# Editing a minibinder against a cyanobacterial mRNA interferase

The binder covers a patch on an mRNA interferase from Cyanobacteriota that is built around one helix, acidic at one end and hydrophobic toward the other. On one side lies a segment with exposed backbone groups, and beyond the helix runs a loop near the C terminus. The binder is a helical protein of 80 residues.

Target sequence: MTNPKRGEIWLVQLDPTRRQEIQKTRPGIVISSDIFTSIPMRMIIPVATWQPKFQNRPFMIPIPRTDQNGLDSDSAGNVLQVRSITTERFVRCLGKVSADVMQELLTGLIVCVDYNPEIK

Starting binder sequence: GKLSNLEQFKKSAEEVKEAARKAGPEASPPENQMKLALALRRAVAEFGKKARAEGNDEEASKIDREFVKQFFEIMKLARQ

Computed backbone of the complex, before any changes:
Amino acid sequence: MTNPKRGEIWLVQLDPTRRQEIQKTRPGIVISSDIFTSIPMRMIIPVATWQPKFQNRPFMIPIPRTDQNGLDSDSAGNVLQVRSITTERFVRCLGKVSADVMQELLTGLIVCVDYNPEIK
Amino acid sequence: GKLSNLEQFKKSAEEVKEAARKAGPEASPPENQMKLALALRRAVAEFGKKARAEGNDEEASKIDREFVKQFFEIMKLARQ
């Protein structure tokens, strides 16, 4: 049984399109807590190949390629596209992001959800 | 004296706040807000990473908590 863990990068099957006949896989970073491993869903941040236009987007987190994360090229995590997917869509583990990258993704998420620490 | 990573982060956050005050209602609010958010996110990444590389996880945690506070304050200033 596939059991993706927080911090891992997996090839995942994203939403169906008109071209679903050719299975579309993209890297995704698992950010959901491991306390939910009995639930067949994970929160992921999709990964895209780096483009210079991303440098001015606070939701595009740089993820340089490393041997540990298994990416083919320097990439970015698109935090604005965070989503939940079923564990059935997880194809293959590529590796793991560093703790520093995970923290950058999480601070990006705070920006994306406009978190307010002052409760009234 | 030499500033700690936390003090350097707070200094960067003050610079972003000053930019927020100068933008005022005449700026293009969404584009300006994105620039402010980007600047602060880069600062927390830079100084948090430095603190962790020095083995100072307590300081890194303080920087992360300060980021949450500063982000809220900066966005509030930008939206006034």

Binder helix 2 lies against the target segment from Q55 to I61 and meets D100, E104 and T107 on the target helix. Binder helix 3 covers target Q103, T107, I110 and V111, then the loop from D114 to E118. Every structure here, and every gain, loss or lack of change, is estimated by computation rather than measured. Each step edits the best design so far.

Step 1. V68I adds a methyl group to a valine on binder helix 3 that rests against target Y115 and P117. Predicted affinity is essentially unchanged, and the starting design stays. Isoleucine keeps both contacts and also reaches target I110, so there seems to be room for the extra carbon but little reward for it.

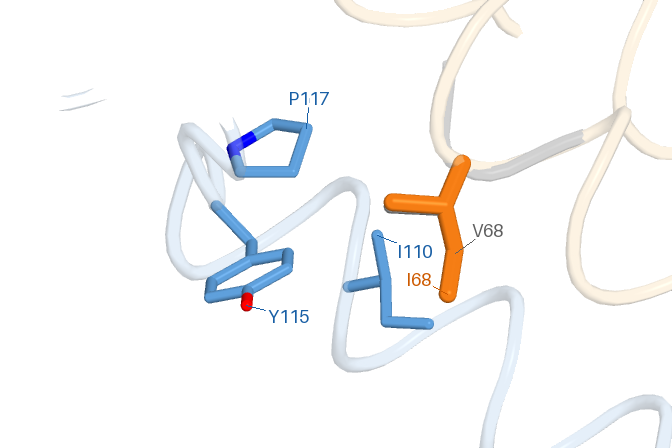
V68I beside target I110, Y115 and P117, with the old side chain gray, the new one orange and target residues blue. Each close-up shows one of several predicted models, with close polar atoms joined by dashes; the text follows the consensus of the predictions, so the two can differ.

Step 2. D64N turns an acid into an amide on helix 3, where the aspartate hydrogen-bonds to target Q103. Predicted affinity increases, and this becomes the best design so far. Asparagine keeps the bond. Elsewhere, binder R41 gains a hydrogen bond to the backbone of target M60, while binder F71 loses touch with target I110. Removing a negative charge probably eases repulsion from a target helix that carries D100 and E104.

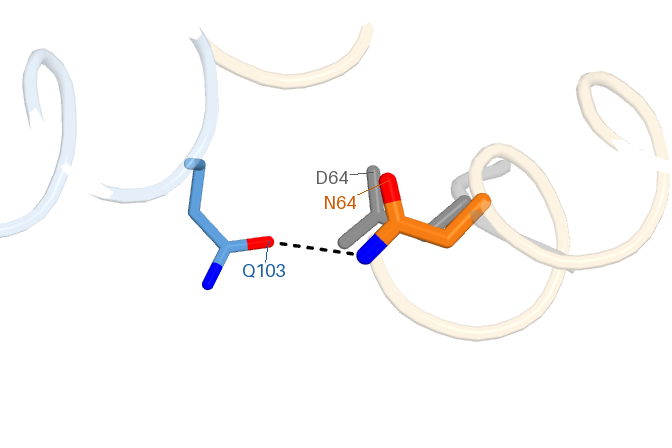
D64N beside target Q103.

Step 3. N64T/F67A/V68A alters the partner of target Q103, a ring lying on target T107 and I110, and the valine against Y115 and P117. The variant ranks lower. Binder T64 still bonds to Q103 and A68 touches I110 and Y115, but A67 has no steady contact. Binder A37 and R41 pick up contacts, which apparently do not make up for the lost hydrophobic bulk, although the edits cannot be judged separately.

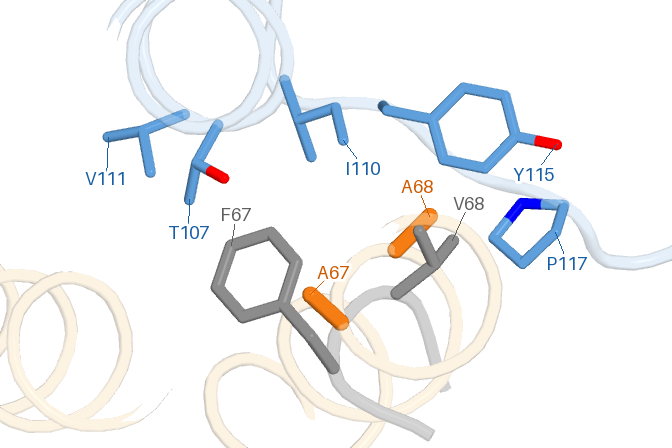
V68A and F67A with target T107, I110, V111, Y115 and P117.

Step 4. V16I/R42K/V68I changes a helix 1 valine with no steady target contact, a helix 2 arginine bonded to the backbone of target Q55, and the valine beside target Y115 and P117. The predicted effect is neutral, and the edits are not kept. Binder K42 only grazes Q55, I68 again reaches target I110, and binder F72 slips off P117. These conservative replacements seem to be tolerated together.

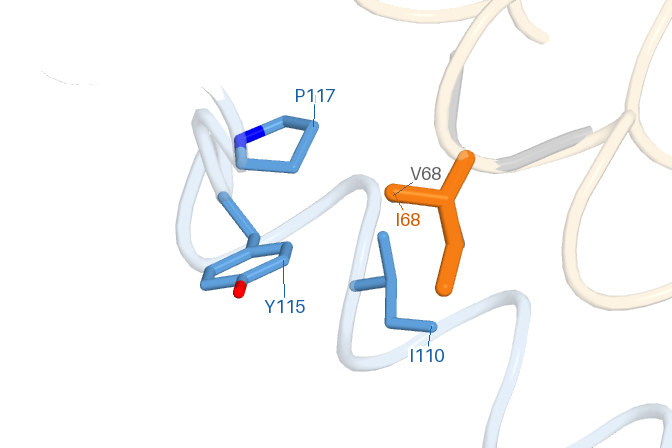
V68I with target I110, Y115 and P117.

Step 5. L38I/K49N/F72T replaces a leucine against target N56 and P58, a lysine against D100, and a ring lying along N116, P117 and E118. A large predicted loss follows. The binder can no longer be placed reliably on the target, so contacts cannot show which edit is responsible. All three new residues generally favor helices less than those they replace, which may contribute.

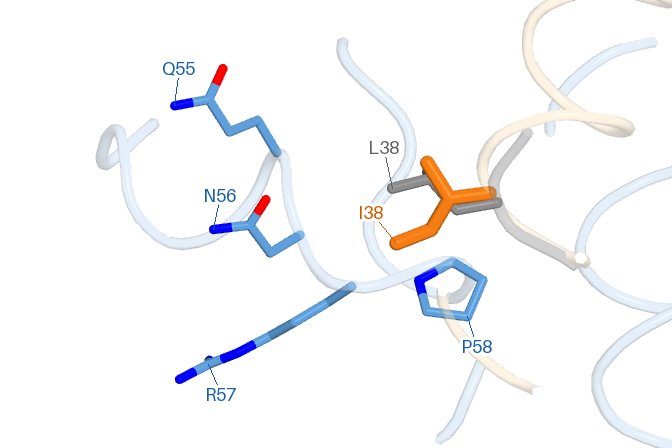
L38I with target Q55, N56, R57 and P58.

Step 6. R42Q puts a neutral amide in place of the arginine that bonds to the backbone of target Q55. The variant ranks about level with the best design so far and is set aside. Glutamine hardly reaches Q55, and binder R41 trades its bond to target M60 for a salt bridge with target E104. As in step 4, the bond to Q55 appears dispensable.

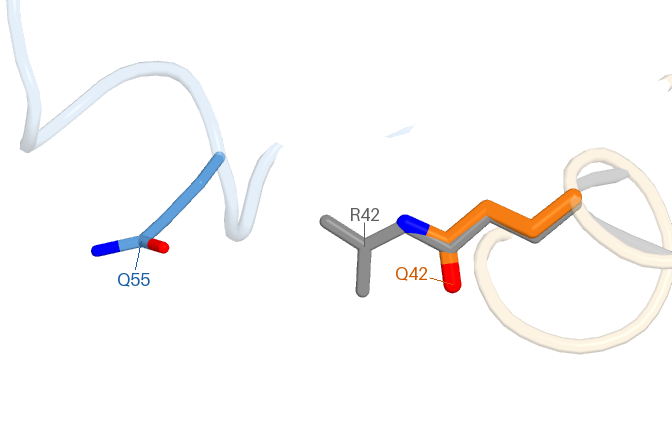
R42Q beside target Q55.

Step 7. V68Y introduces a phenol ring where valine meets target Y115 and P117. Predicted affinity decreases sharply. Tyrosine touches target I110 but neither loop residue, while binder R41 loses target M60 and binder R52 loses its contact with target Q103. A site that accepts isoleucine is probably too tight for tyrosine, and the resulting shift may extend to helix 2.

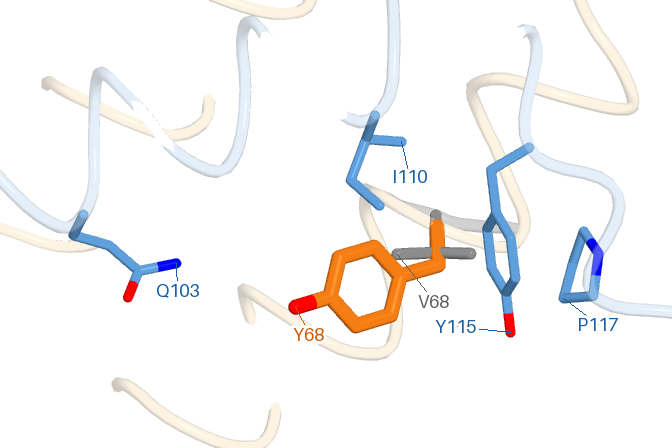
V68Y with target Q103, I110, Y115 and P117.

Step 8. R41W replaces the helix 2 arginine that hydrogen-bonds to the backbone of target P58 and M60 and leans on I61. The edit is predicted to destabilize the complex severely. No dependable binding arrangement emerges. Arginine offers several hydrogen-bond donors at the end of a flexible chain, and a rigid indole is unlikely to reach the same backbone groups.

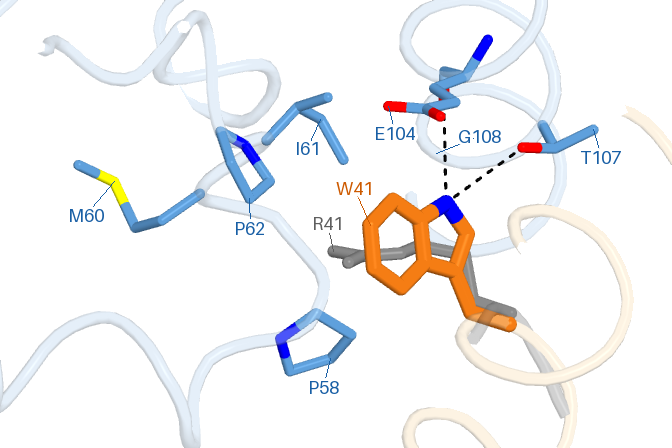
R41W among target P58, M60, I61, E104 and T107.

Step 9. F67A removes the helix 3 ring that covers target T107 and I110. The variant ranks far lower, and its position on the target is uncertain. The single edit suggests that the ring buries an important hydrophobic patch. Step 3 includes the same edit with a smaller penalty, so its cost seems to depend on neighboring residues.

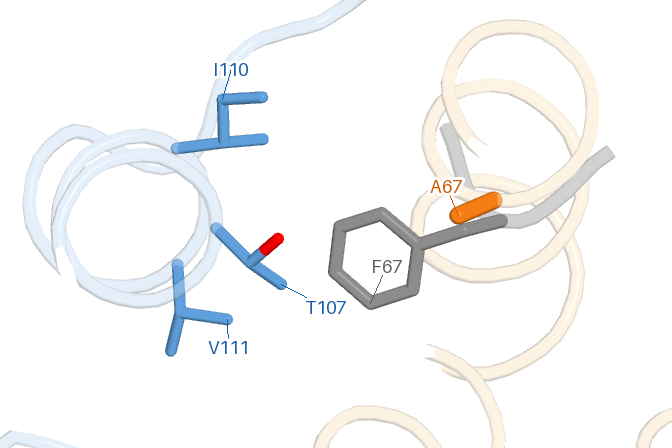
F67A facing target T107, I110 and V111.

Step 10. R42Y/F67S/F72Q changes the arginine bonded to target Q55, the ring on T107 and I110, and the ring along N116 to E118. Predicted affinity decreases steeply, leaving no trustworthy contacts to inspect. In light of step 9, a small polar residue at binder position 67 is a plausible cause, though the other edits may share in it.

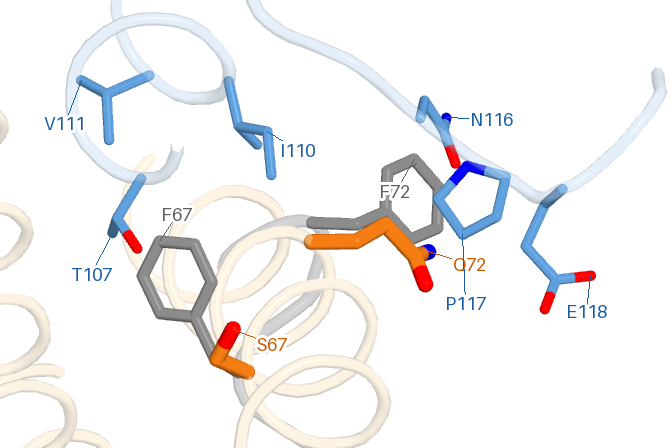
F72Q and F67S with target T107, I110, V111, N116, P117 and E118.

Step 11. R41V/R52A/V68L replaces the arginine bonded to target P58 and M60, a second arginine that pairs with target D100 and touches Q103, and the valine at Y115 and P117. The result is a large predicted loss, with no well-defined complex. Removing two positive charges beside an acidic helix could be costly, as could losing the backbone bonds. The effect of the leucine is unresolved.

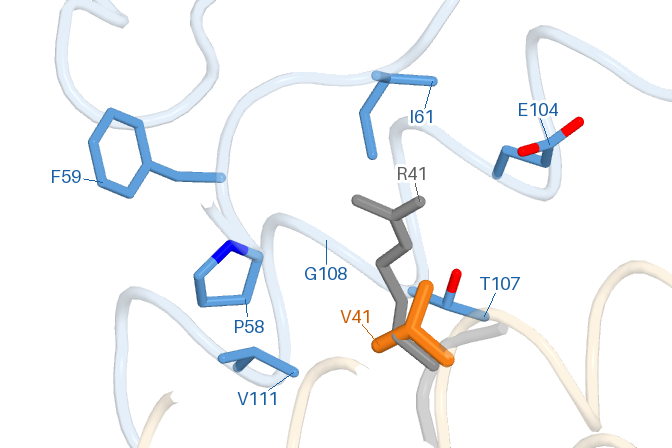
R41V, laid onto the earlier design's pose, with target P58, F59, I61, E104 and V111.

Step 12. R41I places a branched hydrocarbon where arginine meets target P58, M60 and I61. This variant ranks much lower. Isoleucine settles against target P58 and V111, but its side chain cannot form hydrogen bonds, and binder R52 also loses target Q103. Together with the tryptophan result, this suggests that hydrophobic contact cannot replace the polar interactions of R41.

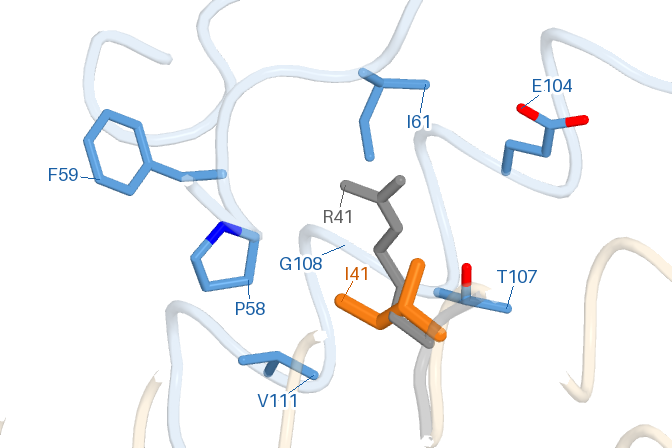
R41I among target P58, F59, I61, E104 and V111.

Step 13. A45K lengthens a small helix 2 residue that sits against target E104. Predicted affinity decreases greatly, and the binder has no clear placement. A lysine beside a glutamate might seem attractive, but the helices probably approach too closely here to admit a long side chain, whatever its charge.

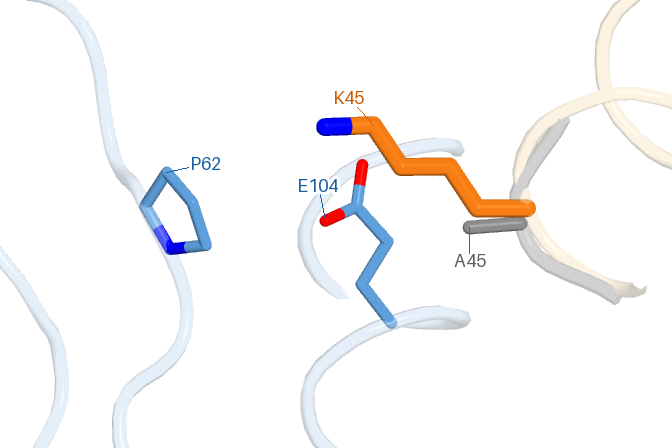
A45K beside target P62 and E104.

Step 14. S4T/N64D/F71H changes a binder loop serine with no steady target contact, the asparagine bonded to target Q103, and the ring on target V111 and D114. The combination is predicted to destabilize the complex. Binder D64 keeps Q103, H71 retains only V111, and R41 loses its bond to target M60. Reversing step 2 likely explains some of the loss, and the smaller, more polar ring may add to it.

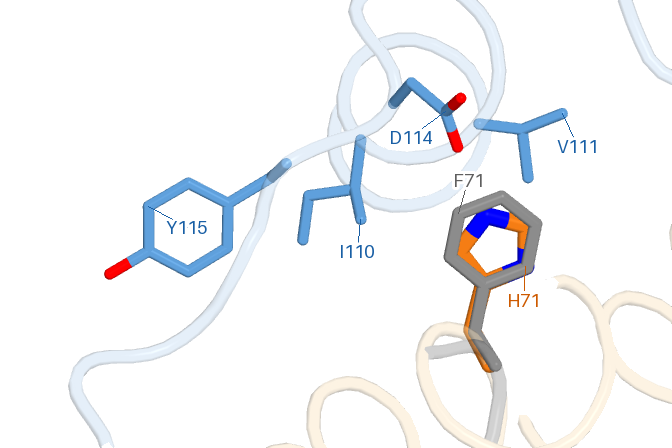
F71H with target I110, V111, D114 and Y115.

Step 15. R41V/A45G/R79M alters the arginine bonded to target P58 and M60, the alanine against E104, and a helix 3 arginine that forms a salt bridge with target D114. The design ranks far lower, and its modelled interface is too uncertain to read. Losing R41 may be enough to account for this, so little can be concluded about the glycine or methionine.

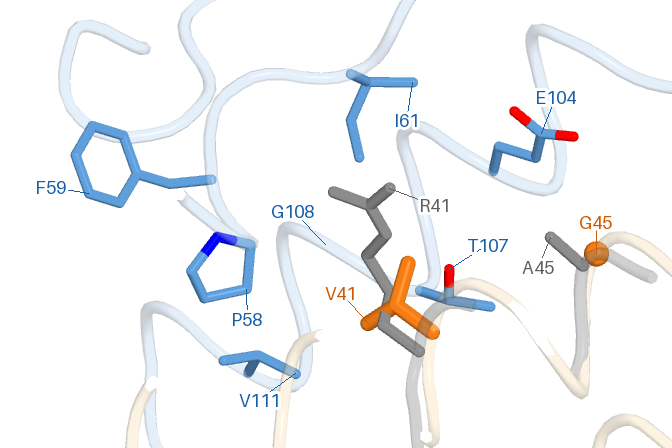
R41V and A45G with target P58, I61, E104, T107 and G108.

Step 16. L38M exchanges the helix 2 leucine on target N56 and P58 for an unbranched side chain. Predicted affinity decreases. Methionine touches the same residues, binder R42 gains a bond to N56, and binder R41 gains contacts with target P58 and E104 while losing M60. The contacts do not explain the decline, since the M60 bond also disappears in step 6 without penalty.

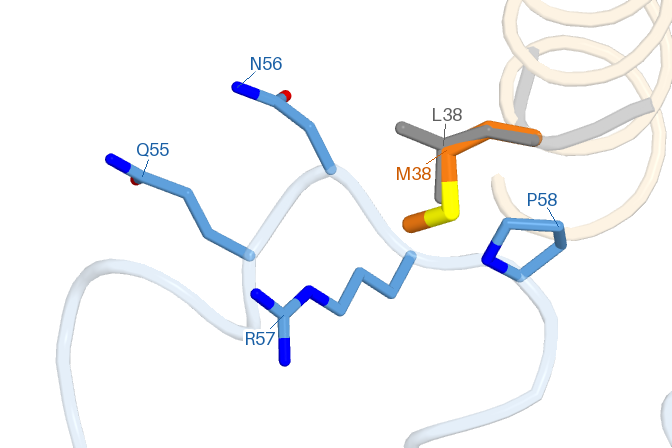
L38M with target Q55, N56, R57 and P58.

Step 17. M34Q/F71Y/F72T changes a helix 2 methionine on target P58, the ring on V111 and D114, and the ring along N116 to E118. The result is a large predicted gain, and all three edits join D64N in the best design so far. Binder Q34 still rests on P58, while T72 only brushes the target loop. Binder Y71 keeps the old ring's contacts and adds a hydrogen bond to D114. That bond is an appealing explanation, because a phenolic hydroxyl pairs well with a carboxylate, but no variant isolates it.

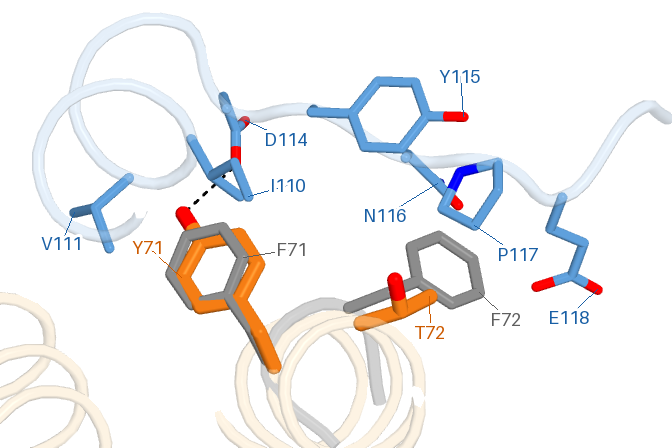
F71Y and F72T with target V111, D114, Y115, N116, P117 and E118.

Step 18. N64L substitutes a hydrocarbon of similar size for the amide bonded to target Q103. The variant ranks lower than the best design so far. Leucine makes only glancing contact with target Q103 and T107. Aspartate, asparagine and threonine all bond to Q103 from this position, so the likely cost is the missing polar partner.

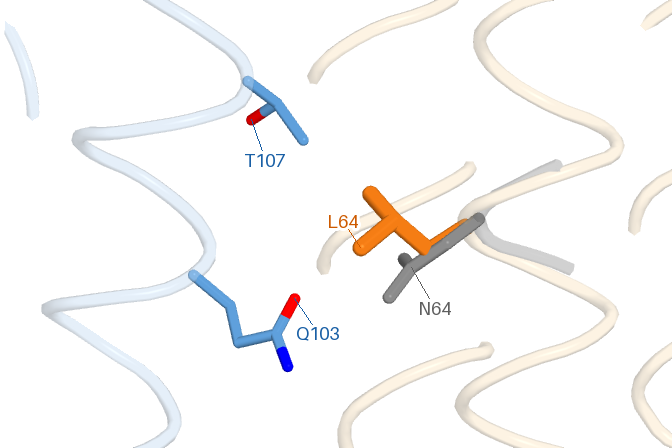
N64L beside target Q103 and T107.

Step 19. R42H/F67H/Y71Q replaces the arginine at target Q55, the phenylalanine on T107 and I110, and the tyrosine that touches V111 and bonds to D114. These edits are predicted to destabilize the complex strongly, and no reliable binding geometry is found. Making both aromatic positions smaller and more polar probably leaves the hydrophobic end of the target helix poorly covered, though individual contributions are unknown.

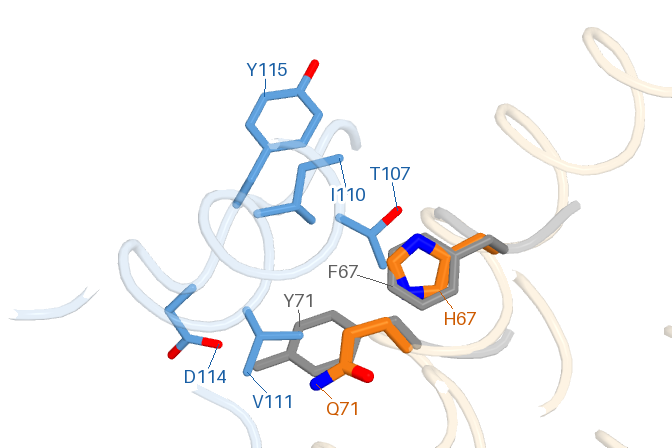
F67H and Y71Q with target T107, I110, V111, D114 and Y115.

The best design overall comes from step 17 and carries M34Q/D64N/F71Y/F72T. It ranks far higher than the starting design, and its interface is predicted with confidence.

Final binder sequence: GKLSNLEQFKKSAEEVKEAARKAGPEASPPENQQKLALALRRAVAEFGKKARAEGNDEEASKINREFVKQYTEIMKLARQ

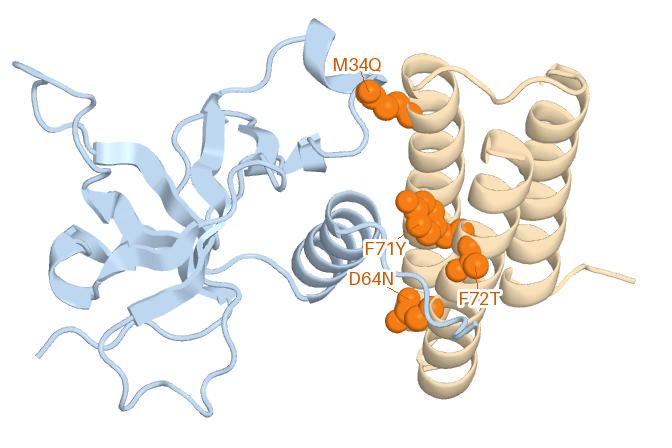
The final complex, with the target pale blue, the binder pale orange and side chains that differ from the start as orange spheres.

For this target, the predictions favor an interface carried by binder R41 and F67. Position 41 calls for a long hydrogen-bond donor that reaches the target backbone at P58 and M60, and position 67 for a large hydrophobic ring over target T107 and I110. At binder position 64, a neutral amide facing target Q103 is preferred to an acid or a hydrocarbon. Tyrosine at 71, against target V111 and D114, is favored in the company of binder Q34 and T72. Binder R52 and R79 complement target D100 and D114, although neither is tested alone.

The predictions also favor a close fit around these residues, with leucine at binder position 38, alanine at 45, and valine or isoleucine at 68. Position 42 is more permissive, accepting lysine or glutamine, and the best design does without a ring at 72. The changes to avoid are hydrophobic replacements for R41, small or polar residues at 67, a long side chain at 45 and a bulky ring at 68.